Mutating an antibody Fv against a Eubacteriales HTH cro/C1-type domain-containing protein

A leucine at the start of a helix, just after a proline, was the landmark of this site on the HTH cro/C1-type domain-containing protein from Eubacteriales. In the starting antibody Fv, residues from both the heavy chain (HC) and the light chain (LC) gathered around it.

Target sequence: MQYKRIRELREEQHLTQRQIAELLQISRSSYSNYERGTTDIPLVVICGLADIHHTSLDYLAGLTDRRIPQGQKQ

Starting Fv: VH: QVQLVESGGGVVQPGRSLRLSCAASGFTFSDHAMHWVRQAPGKGLEWVAIILSDESFKYYADSVKGRFTISRDNSKNTLHLQMNSLRAEDTAIYYCARNSYFEDGGSGFLILDVWGQGTTVTVSS VL: QSVLTQPPSVSEAPRQRVTISCSGSSSNIGSYGVNWYQQFPGKAPKLLIYYNDKRPSGVSDRFSGSKSGTSASLAISGLQSEDEAYYYCAALDYSLDAYVFGGGTKLTVL

All structures here were predicted, and every verdict on binding was computed from them rather than measured. Binder residues carry HC or LC and are numbered sequentially along each chain. Each mutant was built on the best design so far, the incumbent, and compared with it.

1. HC Phe57→Leu came with LC Asp97→Pro. The phenylalanine had rested on target Tyr3, Ile46 and Ala61, while the aspartate touched target Pro42 and that landmark, Leu43, and hydrogen-bonded to the backbone of Leu43 and Val44. Predicted affinity fell sharply. The mutant could not be placed reliably on the target. Losing the aromatic ring, the hydrogen bonds or both might have been responsible.

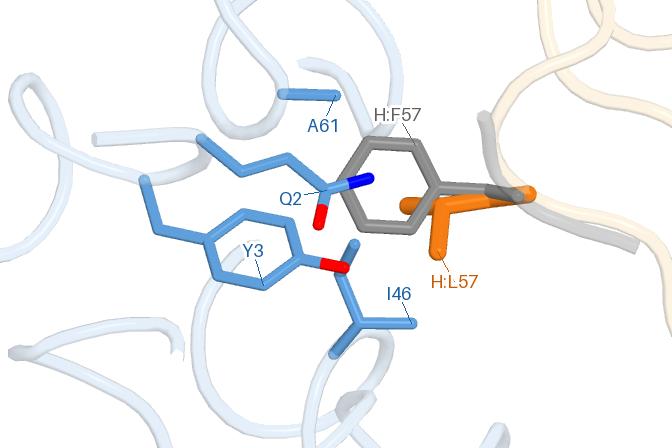
HC Phe57→Leu, with the old side chain gray, the new one orange, and target Gln2, Tyr3, Ile46 and Ala61 blue. Only one of the repeated predictions is pictured each time, with dashes for its possible hydrogen bonds; the text follows the consensus of the predictions, so the two can differ.

2. HC Ile50→Gln and HC Gly106→Thr replaced an isoleucine lying against target Leu43 and a glycine that grazed target Asp51. The mutant came out behind in the prediction. Glutamine only brushed target Leu43 and Leu57, and threonine found no lasting partner. A polar amide may have suited those leucines poorly, though neither mutation was tested alone.

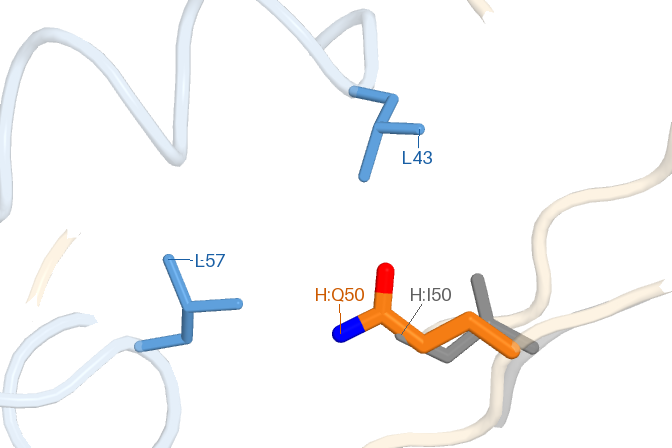
HC Ile50→Gln beside target Leu43 and Leu57.

3. HC Ser107→Asn was paired with LC Leu92→Ser. The old serine had touched target His54 and Thr55, and the leucine target Leu43 and Cys47. Predicted affinity decreased. The asparagine met target Asp51 and His54, while LC Ser92 hardly reached target Val44. Lost hydrophobic packing was a plausible cause, but the asparagine could also have contributed.

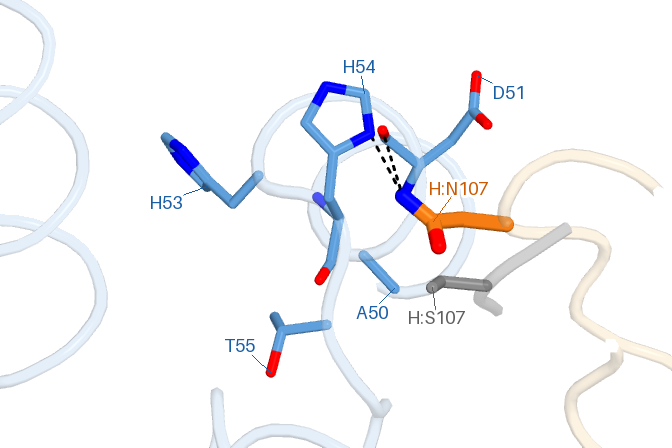
HC Ser107→Asn with target Asp51, His54 and Thr55.

4. HC Ile111→His and HC Asp113→Gly changed CDR-H3 residues that had no consistent contact with the target. Predicted affinity rose, and this mutant became the incumbent. Neither new residue engaged the target, although LC Leu92 gained packing against target Val44. The effect was presumably indirect, perhaps through loop shape, and could not be assigned to either mutation.

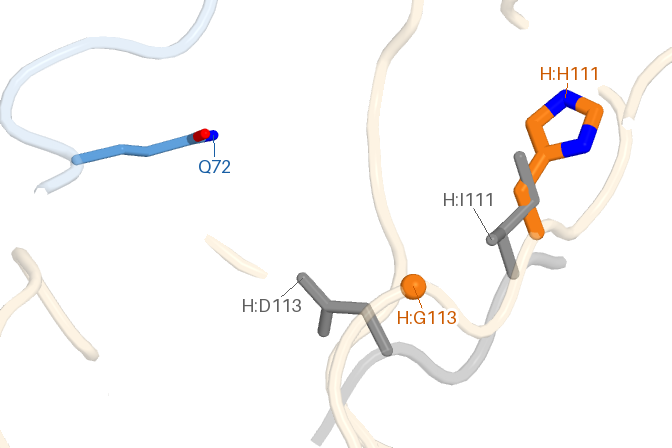
HC Ile111→His and HC Asp113→Gly, shown with target Gln72.

5. HC Glu103→Tyr replaced a glutamate lying against target Ile68. Predicted affinity increased greatly, making this the incumbent, with HC His111 and Gly113 retained. The tyrosine itself only skimmed target Gln72. Elsewhere, HC Leu52 gained target Tyr3, HC Phe57 exchanged target Ile46 for Met1 and Leu63, and some contact with target Asp58 disappeared. The benefit may have come from this resettling of CDR-H2, or from removing a charge beside a hydrophobic residue.

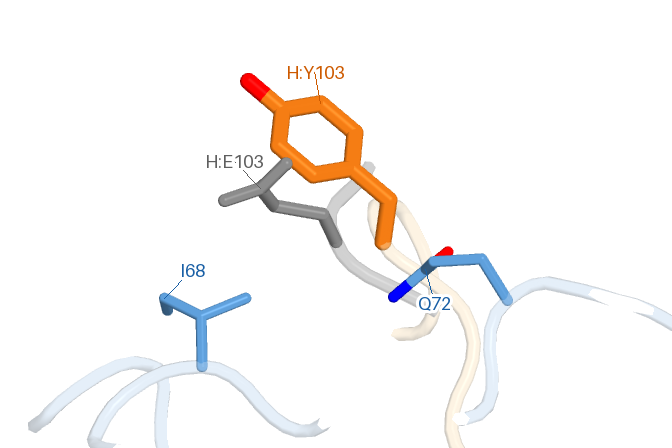
HC Glu103→Tyr with target Ile68 and Gln72.

6. HC Leu110→Trp enlarged a side chain that sat against target Cys47. It was predicted to destabilize the complex severely. Tryptophan contacted target Leu43 instead, and HC Tyr59 lost its packing with target Pro42. The indole was probably too bulky for the space the leucine had filled.

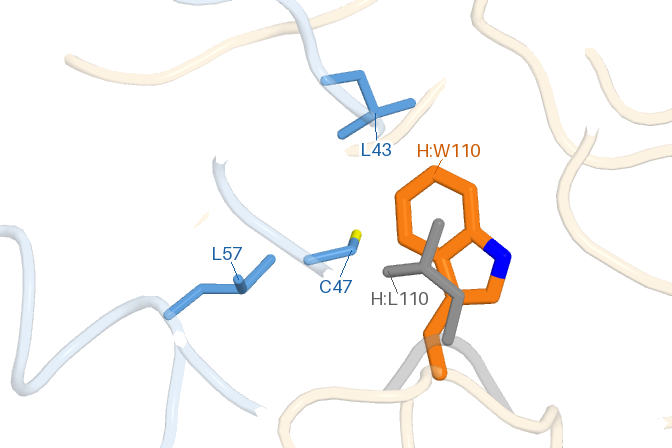
HC Leu110→Trp among target Leu43, Cys47 and Leu57.

7. HC Ser56→Ile altered a residue in glancing contact with target Met1. The mutant was expected to be a much weaker binder. Isoleucine settled against that methionine, but HC Tyr59 lost it, and HC Phe57 lost target Leu63. The new contact apparently came at the neighbours' expense, perhaps because the branched side chain distorted the loop.

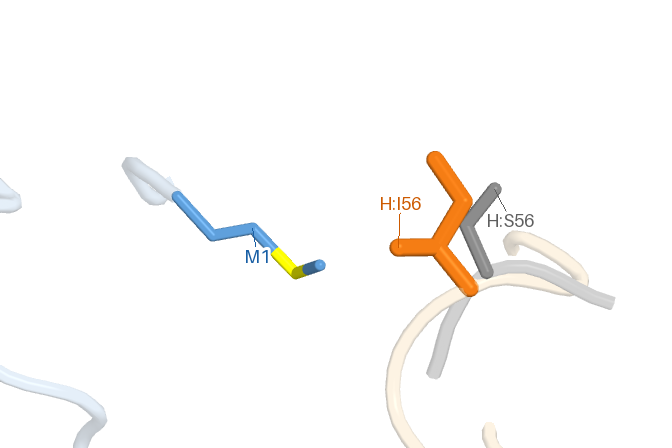
HC Ser56→Ile next to target Met1.

8. HC Phe109→Leu removed a ring that leaned on target Asp51. Predicted affinity was essentially unchanged, and the incumbent stayed. Leucine made no persistent target contact, suggesting that the meeting of a nonpolar ring and a charged aspartate had been worth little.

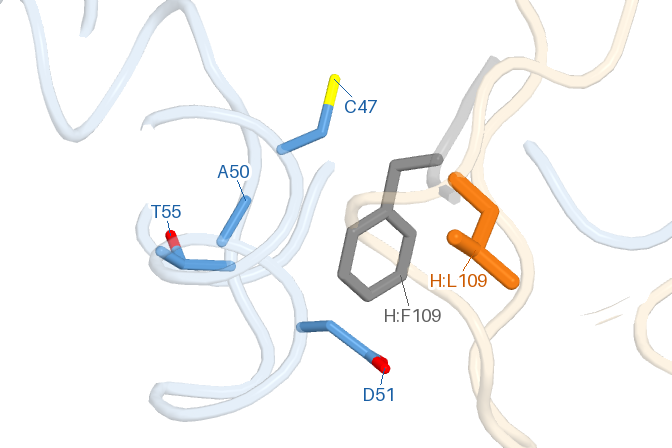
HC Phe109→Leu with target Cys47, Ala50, Asp51 and Thr55.

9. HC Asp54→Pro and HC Tyr101→Glu replaced residues touching target Leu63 and Pro69, respectively. Predicted affinity fell. Proline had no steady partner, while glutamate lay against target Ser56, close to the likewise negative Asp58. HC Ser53 lost its hydrogen bonds to that aspartate, although the HC Ala33 backbone bonded to it. Charge repulsion and a proline-constrained loop were both plausible causes.

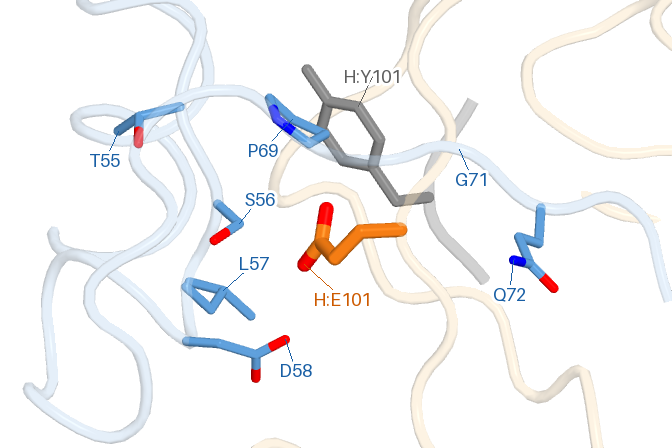
HC Tyr101→Glu with target Ser56, Asp58 and Pro69.

10. HC Asp54→Tyr changed the aspartate beside target Leu63 on its own. The mutant came out far behind in the prediction. Tyrosine merely grazed target Ala61 and, despite gains elsewhere, HC Leu52 lost target Tyr3 while HC Phe57 lost target Met1 and Leu63. Neither proline nor tyrosine kept the original contact, so a short polar residue may have fitted this turn better.

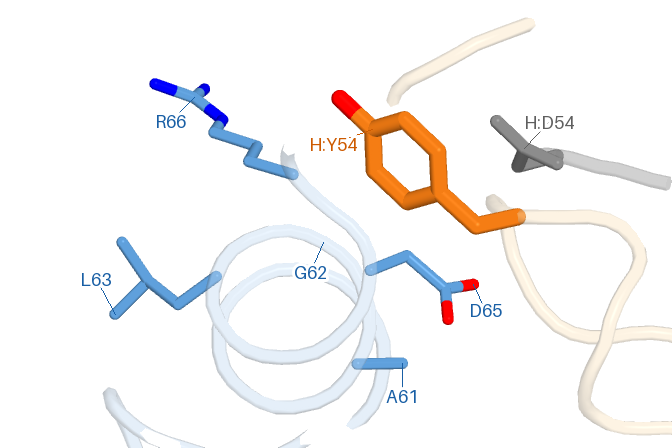
HC Asp54→Tyr near target Ala61, Gly62 and Leu63.

11. HC Tyr59→His replaced a ring that contacted target Met1, Pro42 and Leu43 and hydrogen-bonded to target Tyr3 and the Ile41 backbone. Predicted affinity decreased steeply. Histidine kept only target Leu43. It was probably too short to reach the polar partners of the tyrosine hydroxyl, and it offered less surface for packing.

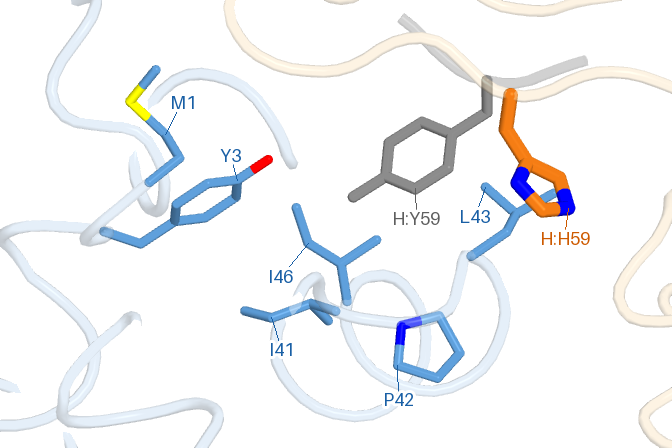
HC Tyr59→His with target Met1, Tyr3, Ile41, Pro42 and Leu43.

12. HC Ser53→Arg accompanied HC Phe57→Tyr. The serine had hydrogen-bonded to target Asp58 through backbone and side chain, and the phenylalanine had covered target Met1, Gln2, Tyr3, Ala61 and Leu63. The pair was predicted to destabilize the complex greatly. Tyrosine kept most of that packing and added hydrogen bonds to the target backbone at Gln2 and Ala61. Arginine touched target Asp58 and Leu63 without hydrogen bonding. Opposite charge may have been a poor substitute for the serine's geometry, though the mutations were not separated.

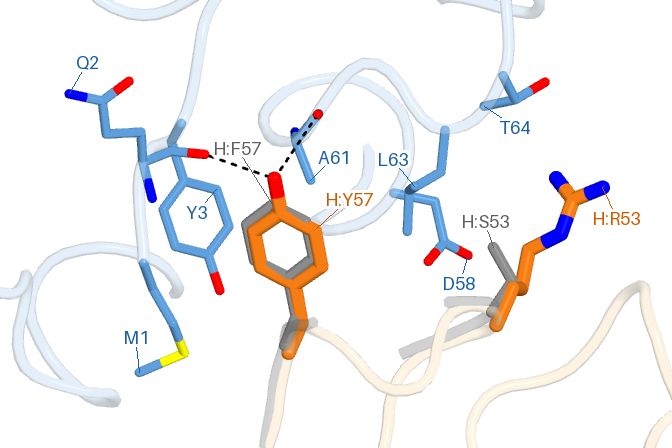
HC Ser53→Arg and HC Phe57→Tyr with target Gln2, Tyr3, Asp58, Ala61 and Leu63.

13. HC Leu52→Phe enlarged a residue nestled against target Tyr3 and Leu57. A much weaker binder was expected. The ring reached target Leu43, Ile46 and Leu57 but left Tyr3, and HC Tyr59 lost both target Met1 and its hydrogen bond to target Tyr3. The extra bulk seemed to disturb the fit of the target's N-terminus.

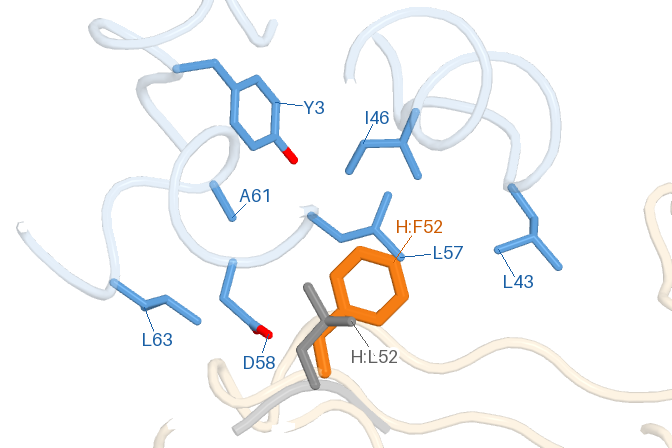
HC Leu52→Phe amid target Tyr3, Leu43, Ile46 and Leu57.

14. HC Ser56→Gly removed the side chain from the residue that brushed target Met1. Predicted affinity fell a long way. Glycine made no stable contact, HC Leu52 lost target Tyr3, and HC Tyr59 lost its hold on target Met1 and Tyr3. With both larger and smaller replacements faring badly, the serine likely helped to shape the loop.

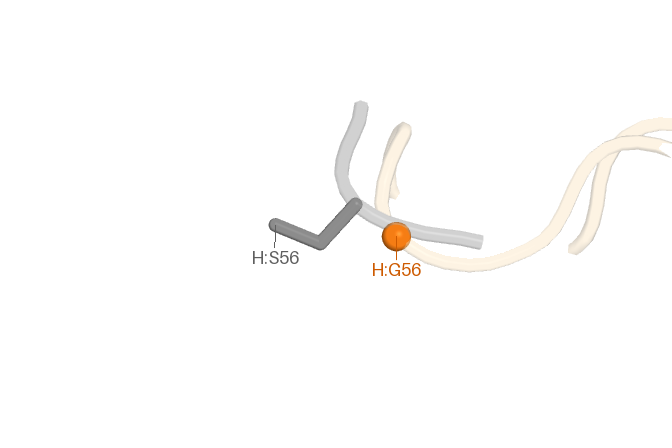
HC Ser56→Gly, with no target residue near enough to be drawn.

15. HC Phe57→Met replaced the ring spanning target Met1, Gln2, Tyr3, Ala61 and Leu63. The prediction put this mutant far behind. Methionine lay against target Ile46 alone, and HC Leu52 and Tyr59 also lost contacts with the target's N-terminus. A flexible hydrophobic chain apparently could not stand in for a broad, flat ring.

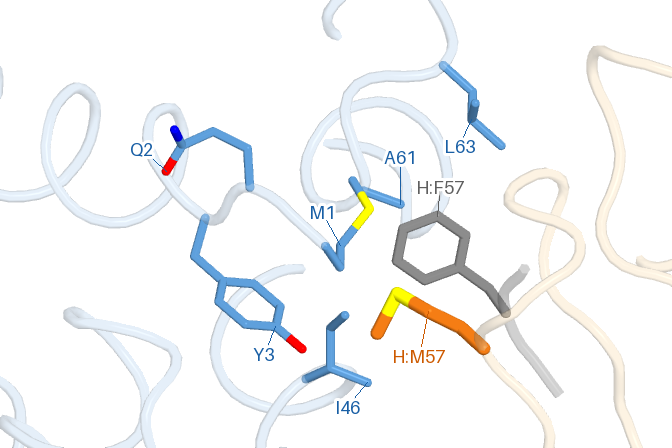
HC Phe57→Met with target Met1, Gln2, Tyr3, Ile46, Ala61 and Leu63.

16. HC Asp31→Gln and LC Asp93→Gln neutralized residues in faint contact with target Asp58 and Val44, respectively. Predicted affinity decreased sharply. Both faint contacts persisted, and HC Gln31 also grazed target Arg66. CDR-H2 lost packing with target Met1 and Tyr3, but the contacts at the mutated positions did not explain why.

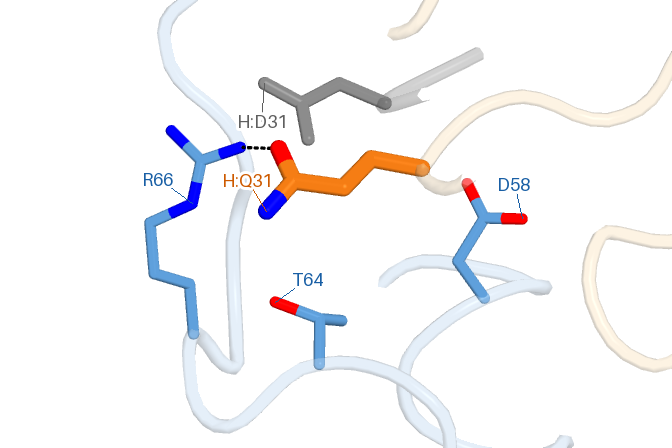
HC Asp31→Gln with target Asp58, Thr64 and Arg66.

17. LC Asp97→Gln changed the residue that touched target Pro42 and Leu43 and hydrogen-bonded to the backbone of Leu43 and Val44. The mutant was expected to bind far more weakly. Glutamine preserved the hydrogen bonds, but its packing shifted to target Val44. The exposed backbone NH groups at the start of a helix favor a short, negative side chain, so the longer, neutral amide was probably a poorer cap.

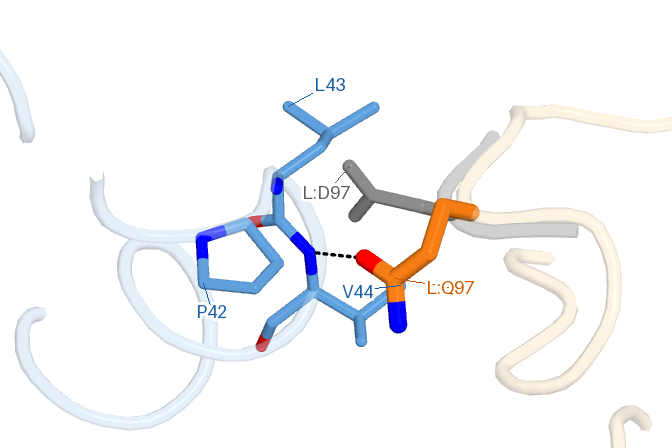
LC Asp97→Gln beside target Pro42, Leu43 and Val44.

The best design overall was mutant 5, carrying HC Glu103→Tyr, Ile111→His and Asp113→Gly. Its interface was modelled with confidence, and its predicted affinity was far above that of the starting Fv.

Final Fv: VH: QVQLVESGGGVVQPGRSLRLSCAASGFTFSDHAMHWVRQAPGKGLEWVAIILSDESFKYYADSVKGRFTISRDNSKNTLHLQMNSLRAEDTAIYYCARNSYFYDGGSGFLHLGVWGQGTTVTVSS VL: QSVLTQPPSVSEAPRQRVTISCSGSSSNIGSYGVNWYQQFPGKAPKLLIYYNDKRPSGVSDRFSGSKSGTSASLAISGLQSEDEAYYYCAALDYSLDAYVFGGGTKLTVL

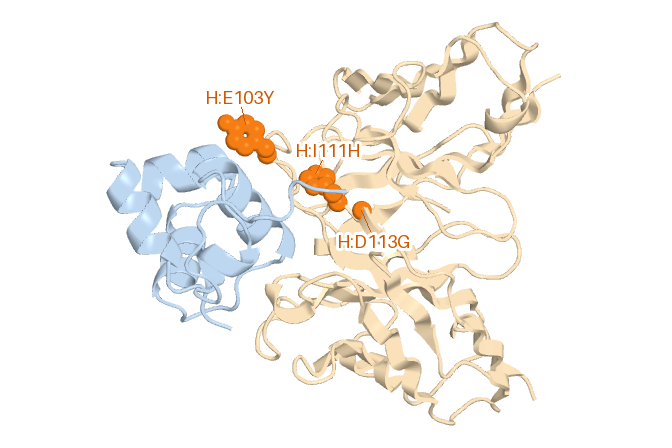
The whole final complex, with the target pale blue, the binder pale orange and the side chains that differ from the start as orange spheres.

Against this target, the predictions favored an interface carried by CDR-H2 and CDR-L3. That meant phenylalanine at HC 57 to bridge the target's N-terminus and its Ala61 and Leu63, and tyrosine at HC 59 to combine packing with hydrogen bonds to target Tyr3 and Ile41. They also favored aspartate at LC 97 to cap the helix at target Leu43 and Val44, leucine-sized side chains at HC 52 and 110, and small polar residues at HC 54 and 56. Support for HC Ser53 bonding to target Asp58, and for hydrophobic residues at HC 50 and LC 92, came only from paired mutations.

The predicted gains arose in CDR-H3, from new residues with little or no target contact of their own. The predictions argued against extra bulk at HC 52 or 110, against disturbing the CDR-H2 turn and, less certainly, against negative charge near target Asp58. Above all, they favored keeping CDR-H2 seated on target Met1 and Tyr3 over trading that fit for new contacts.